# Interface variants of a minibinder against methyltransferase N6AMT1

Target, methyltransferase N6AMT1 from Neoptera: MSSHVNETLETPDLSHLSLTDFDQVYEPREDSFLFLDALEKDLNFIRSVQPRLGLEVGSGSGVISAAVARALGSTCFMMATDVNPFACSVTQQTAEKNKTNVACVQMDLDTMFRMDNSIDLLLFNPPYCVTSSEELIEPGEDGSFLHLAWAGGLRGREVTDRLLSHVGKLLSSKSLFYLVVIKENDPAEIMNVLSVQGFEGKTVASRKVKNECLSVLRFYRGL

Starting binder: VSRREDDGGEPRFSITVRQDPETGYLIVNVEVPDLEEATPAGIARFLDYLDELLALLKPQPGDQ

This is the structural model for those sequences.
């Protein structure tokens, strides 16, 4: 078998999902596709790190988890978390549809994980939209919690900062972290926060979509 | 025979985990539809992954 250098990260087949699924789970949008593009750009670097344990926090539809699990194959055990039980179910379905394995755990962010420096690859497309703090704890007008997919509270940072505060204890000594942000989230400040934890940060991809300047940040620690 | 890479031999599987909010027990669902197509080495790797996942989730609330 001729192994080709696969420099593409194909968008997973989502034909198993319907409009009713997207009433309960965040539909992939420009931030999702930028995230895939950024990971594709870095795919050879990610493979060179040889991650054994991967984690996506807030997996939503599973589009990111399934794409990465498929690209890295059986050498990387991919896990996904989401507070939304419908997202956990959909992520499993997306992984099955795309013939890959993703273990799905319902939890708030990473709160049930031991902080023992074990995760080699962390992926997070957080709820980055600037909202009030109250939107983080109350159901939406339809009684659902779908808005938790985008509601980021003050500066769009309240959820993100909960993870950033301890990412250095979650991740292994040689590890990668990819994070989606908007300009309002202050990417330079985020880079400073993670540099204190030993991570070298860079912007991998950016895209202006309507009134948002989306970026994907990469953080690497190669101790 | 369907393998995810150069014949790693792992079965396809579905693992979902949630915590029962009233008891605190983990509820783990595992489905392995292609078990008969996996190799013994692939099954061993799958079991190692499952064990590792469960070890990562052992509670140490707030002090990790």
């Amino acid at each position: 078998m001729s192994s080709h250098v696969n420099e593409t990260l194909e968008t997973p087949d989502l034909s198993h999902l319907s409009l009713t699924d997207f009433d309960q789970v965040y539909e992939p949008r420009e931030d999702s596709f930028l995230f895939l593009d950024a990971l594709e750009k870095d795919l050879n670097f990610i493979r060179s790190v040889q991650p054994r344990l991967g984690l996506e926090v807030g997996s939503g539809s599973g589009v990111i988890s399934a794409a990465v699990a498929r690209a890295l194959g059986s050498t990387c055990f991919m896990m996904a978390t989401d507070v939304n039980p419908f997202a956990c179910s959909v992520t499993q379905q997306t992984a099955e549809k795309n013939k890959t394995n993703v273990a799905c755990v319902q939890m708030d962010l990473d709160t049930m994980f031991r902080m023992d420096n074990s995760i080699d690859l962390l992926l997070f497309n957080p709820p980055y939209c600037v909202t009030s703090s109250e939107e983080l704890i109350e159901p939406g007008e339809d009684g659902s919690f779908l808005h938790l997919a985008w509601a980021g509270g003050l500066r769009g940072r309240e959820v993100t900062d909960r993870l950033l505060s301890h990412v250095g204890k979650l991740l292994s000594s040689k590890s990668l972290f990819y994070l989606v942000v908007i300009k309002e989230n202050d990417p330079a400040e985020i880079m400073n926060v993670l540099s204190v934890q030993g991570f070298e940060g860079k912007t991998v991809a950016s895209r202006k979509v309507k009134n948002e300047c989306l970026s994907v940040l990469r953080f690497y620690r190669g101790l | 025979v369907s393998r995810r890479e150069d014949d790693g031999g792992e079965p396809r599987f579905s693992i979902t985990v949630r915590q029962d909010p009233e008891t605190g027990y983990l509820i783990v669902n595992v489905e392995v539809p292609d078990l008969e197509e996996a190799t013994p080495a692939g099954i061993a790797r799958f079991l190692d992954y499952l064990d590792e996942l469960l070890a990562l989730l052992k509670p140490q609330p707030g002090d990790q």

All structures and binding effects described here were computed rather than measured, and experiments could give different results.

## The first strand and its preceding loop

In the R18V variant, predicted target binding was preserved. Arg18, on the binder's first strand, only grazed target Gln106, whereas valine packed against it. Elsewhere, binder Leu26 gained contact with target Met112 and binder Leu53 lost contact with target Met79. With no net benefit, the starting design remained the current lead.

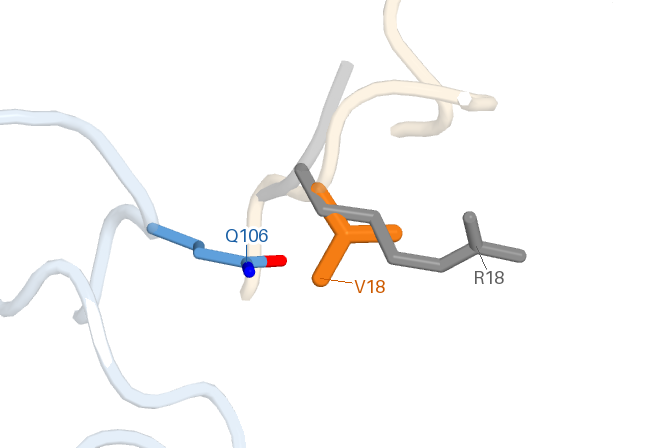
R18V beside target Gln106, with the old side chain in gray, the new one in orange and the target in blue. Throughout, dashed lines are the polar contacts of just the one model drawn; the text counts only contacts that most of the models share.

With V17G, the complex was predicted to be less stable. Binder Val17 formed backbone hydrogen bonds with target Cys104 and Gln106, pairing the strands, and rested its side chain on target Val105. Glycine kept the hydrogen bonds but lost the packing, and its flexibility may also have made the strand less stable.

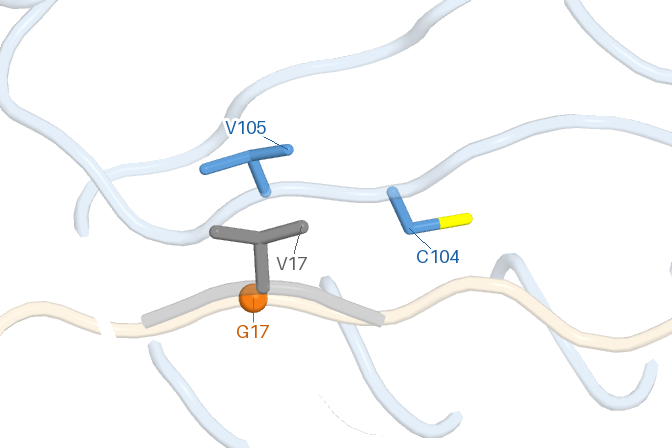
V17G with target Cys104 and Val105.

Calculations indicated that F13K strongly disfavored complex formation. Phe13, in the binder loop entering the first strand, lay against target Phe77 and Asn101 and made a backbone hydrogen bond to the latter. The lysine variant could not be placed reliably on the target, probably because a flexible, charged chain was a poor substitute for an aromatic ring on this surface.

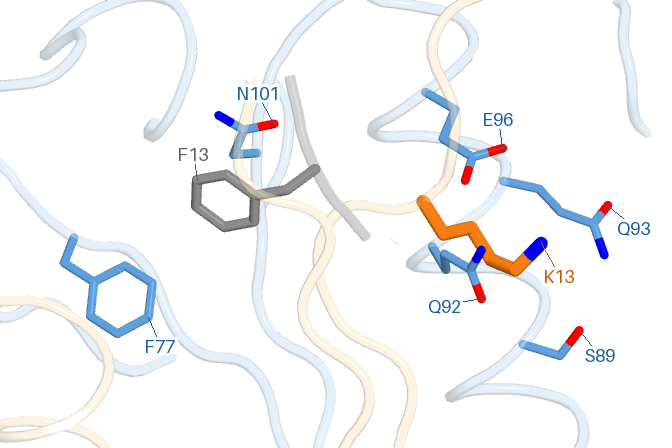
F13K laid onto the current lead's pose, with target residues including Phe77, Gln92 and Asn101.

## The helix end, strand edge and outer loops

L57N was predicted to weaken binding severely. Leu57, just beyond the binder's helix, nestled against target Met112 and Phe113. With asparagine, no dependable binding mode emerged. A polar amide would presumably give up water on this hydrophobic patch without finding hydrogen-bond partners in return.

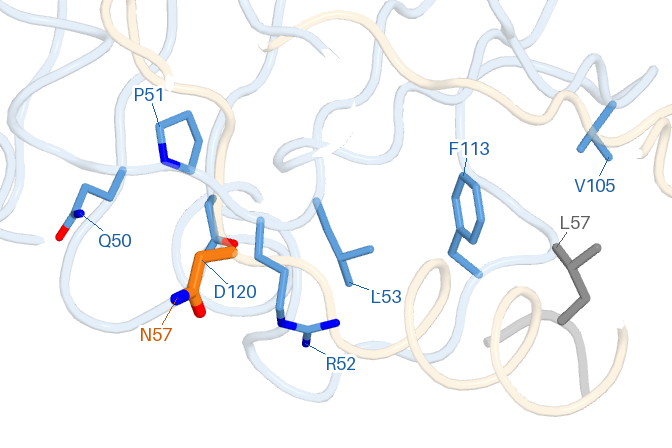
L57N superimposed on the current lead's pose, with target residues including Leu53, Val105 and Phe113.

For S14Q, essentially no effect on affinity was expected. Ser14, on the binder's first strand, both touched and hydrogen-bonded to target Gln92. Glutamine retained only the packing, which suggested that this hydrogen bond contributed little or was readily compensated. The mutation was not kept.

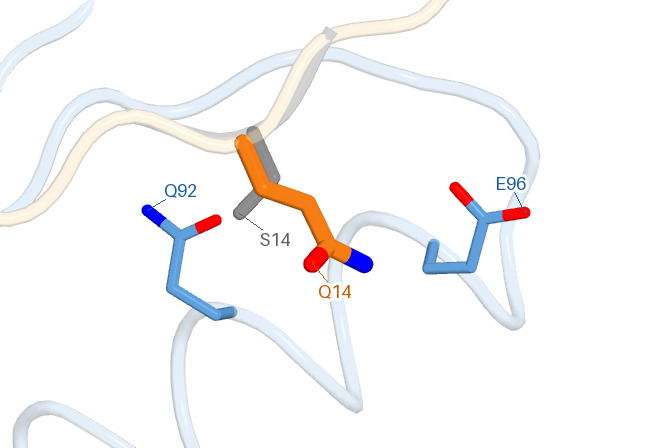
S14Q with target Gln92 and Glu96.

The Q64S variant was modelled as an affinity-neutral change. At the binder's C terminus, neither glutamine nor serine held a persistent contact with the target. Binder Leu26 again settled against target Met112, without evident benefit.

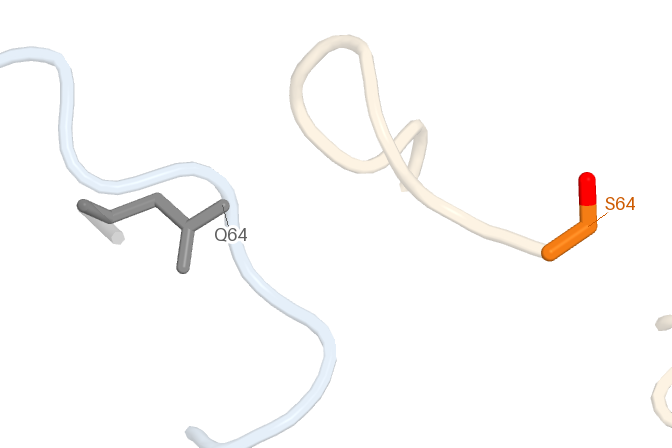
Q64S, with the current lead laid onto the variant's pose and no target residue near enough to draw.

The E10N mutant left predicted binding about unchanged. Glu10, in the loop before the binder's first strand, made only glancing contact with target Ser74, while asparagine packed against it. Closer contact from a neutral, polar side chain was apparently not enough to help.

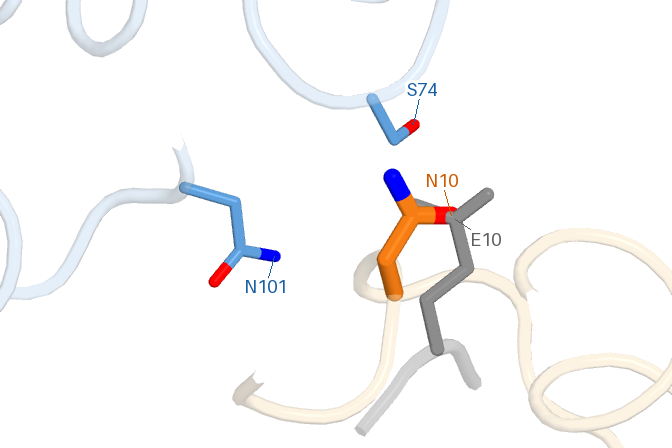
E10N with target Ser74 and Asn101.

Once the binder acquired L56Y, the modelled complex was far less stable. Leu56, at the end of the binder's helix, packed against target Met79 and Phe113 and shared a backbone hydrogen bond with target Arg114. The tyrosine variant had no well-defined placement. The site seemed to suit a branched aliphatic group better than a longer, rigid ring tipped with a hydroxyl.

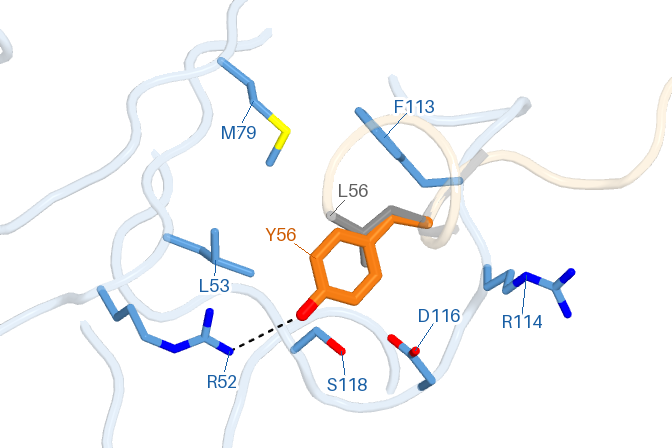
L56Y among target residues including Met79, Phe113 and Arg114.

According to the calculations, E10R disfavored complex formation. Like asparagine, arginine packed against target Ser74, which the binder's glutamate had only brushed, so that contact did not explain the loss. The positive charge or the cost of ordering a long side chain may have been responsible.

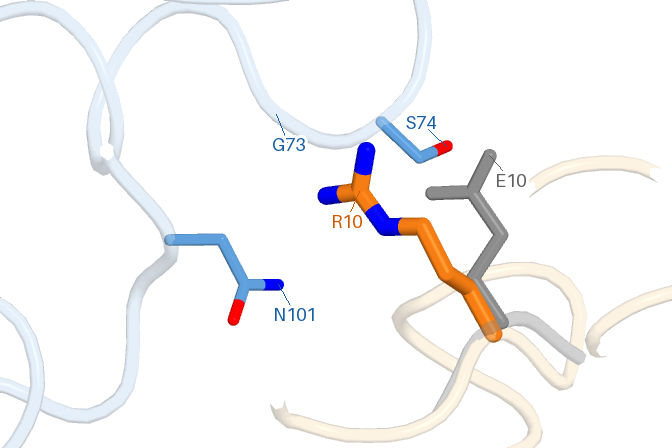
E10R with target Gly73, Ser74 and Asn101.

Q64D had no appreciable effect on predicted binding. Aspartate, like glutamine, found no lasting partner on the target, although the contact between binder Leu26 and target Met112 reappeared. The terminus thus tolerated a negative charge, and the starting design was still the current lead.

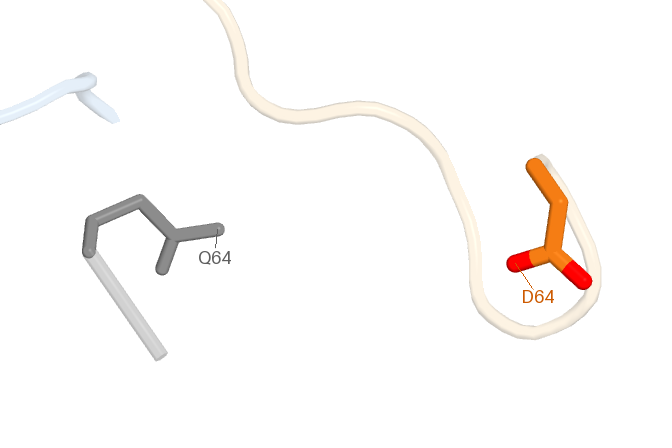
Q64D, with the current lead superimposed on the variant's pose and no target residue within drawing range.

## The second strand and the loop facing target Ser74

For L26Y, the predicted effect on affinity was beneficial. Leu26, on the binder's second strand, scarcely reached target Met112, whereas tyrosine packed against it. Binder Leu53 also exchanged target Met79 for Phe113, and binder Ser14 lost its packing on target Gln92. Aromatic rings pair well with methionine, and because leucine had reached Met112 in several neutral variants, the gain plausibly reflected the ring's broader surface. This variant became the current lead.

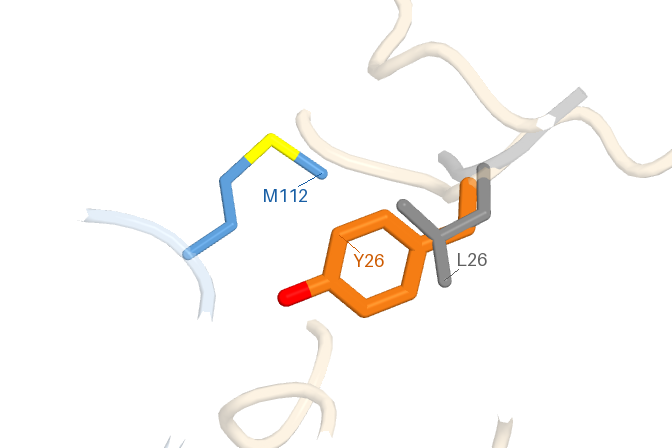
L26Y beside target Met112.

Added to that lead, E10L was computed to be an affinity-enhancing change. Binder Glu10 had lightly touched target Ser74 and Asn101, and leucine packed against Ser74. Asparagine and arginine had made the same contact without benefit, albeit in the starting design, so leucine's nonpolar character was a likely reason for the difference. L26Y+E10L was carried forward as the current lead.

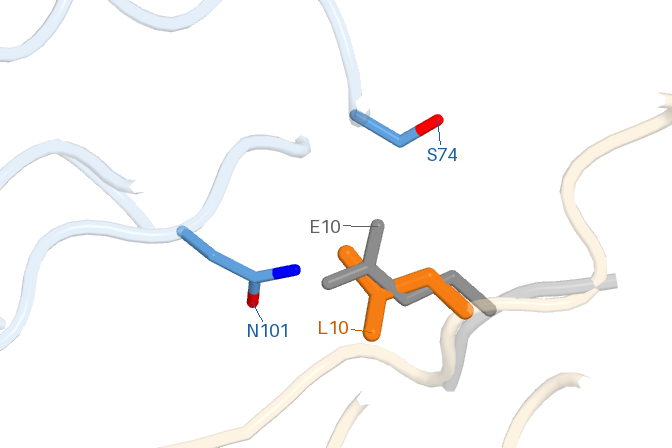
E10L with target Ser74 and Asn101.

## The paired strands and adjoining loop

In the I15E mutant, predicted binding was greatly diminished. Ile15, on the binder's first strand, packed against target Ala103 and made backbone hydrogen bonds to target Gln92 and Cys104. The glutamate variant yielded no trustworthy bound arrangement, consistent with the cost of burying a charge where the strands met.

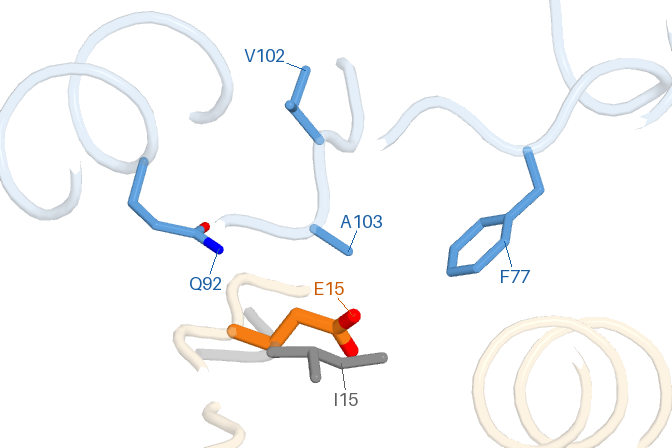
I15E with target Phe77, Gln92, Val102 and Ala103.

With I15W, the complex was expected to be much less stable. Tryptophan retained isoleucine's backbone hydrogen bonds and its contact with target Ala103. However, binder Ser14 lost its hydrogen bond to target Gln92 and binder Leu53 parted from target Phe113, while binder Leu56 picked up target Leu53. These changes did not fully explain so large a loss, though the bulky ring may have strained the fit.

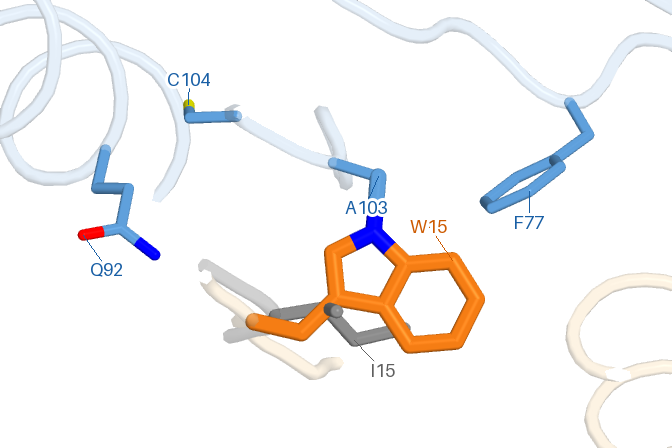
I15W with target Phe77, Gln92, Ala103 and Cys104.

Modelling indicated that R12K disfavored association with the target. Binder Arg12, in the loop before the first strand, lay along target Lys99. Lysine lost that contact and merely skimmed target Asn101, although binder Ser14 regained packing on target Gln92. Since the charge was conserved, arginine's reach or flat guanidinium group probably mattered.

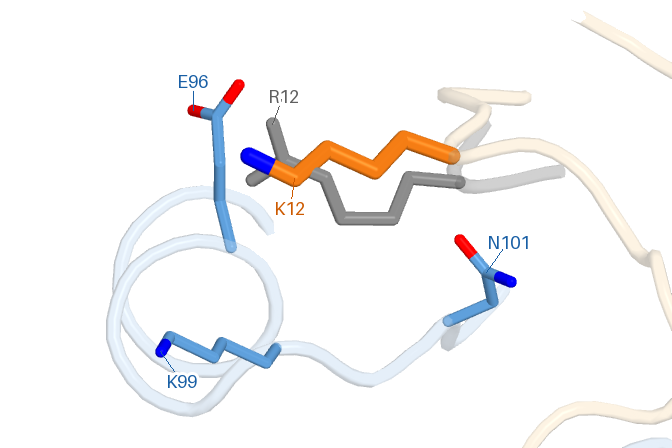
R12K with target Glu96, Lys99 and Asn101.

V17Y sharply weakened predicted binding. Valine's packing on target Val105 and backbone bonds to target Cys104 and Gln106 gave way to a tyrosine contact with target Met112. The binder shifted, bringing its Phe13 to target Gln92 and its Ile15 to target Val105. Binder Leu10, Pro11 and Phe13 lost their respective contacts with target Ser74, Asn101 and Phe77. The ring was probably too large for the original strand pairing.

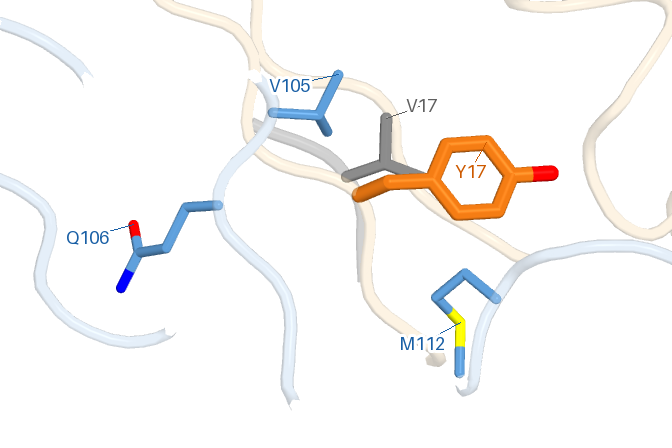
V17Y with target Val105, Gln106 and Met112, the current lead being laid onto the variant's pose.

## The interface as a whole

The best design was L26Y+E10L, which had a confidently modelled interface and was predicted to bind far better than the starting binder.

Final binder: VSRREDDGGLPRFSITVRQDPETGYYIVNVEVPDLEEATPAGIARFLDYLDELLALLKPQPGDQ

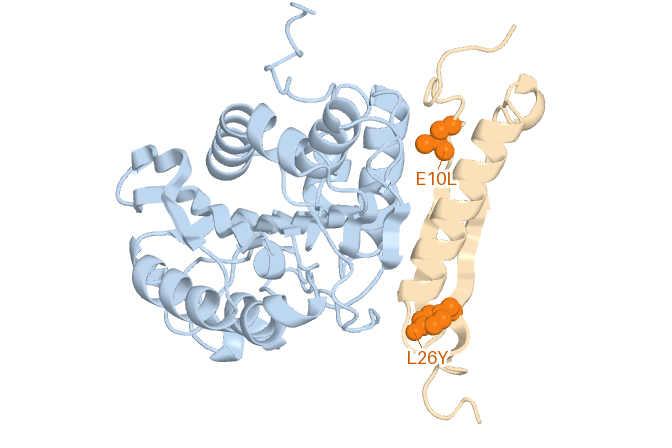
The final complex, with the target in pale blue, the binder in pale orange and the L26Y+E10L side chains as orange spheres.

The predictions favored a binder strand paired with target Cys104 and Gln106, carrying medium-sized, β-branched hydrophobic residues, Ile15 and Val17, against target Ala103 and Val105. They also favored aromatic Phe13 against target Phe77, and aliphatic Leu56 and Leu57 on the patch formed by target Met79, Met112 and Phe113. Around this core, the preferred binder residues were tyrosine at 26 against target Met112, leucine at 10 against target Ser74 and arginine at 12 along target Lys99.

Binder positions 14, 18 and 64 tolerated the mutations tried. The predictions argued against charged or polar replacements at binder positions 13, 15 and 57, large rings at 15, 17 and 56, glycine at 17, arginine at 10 and lysine at 12.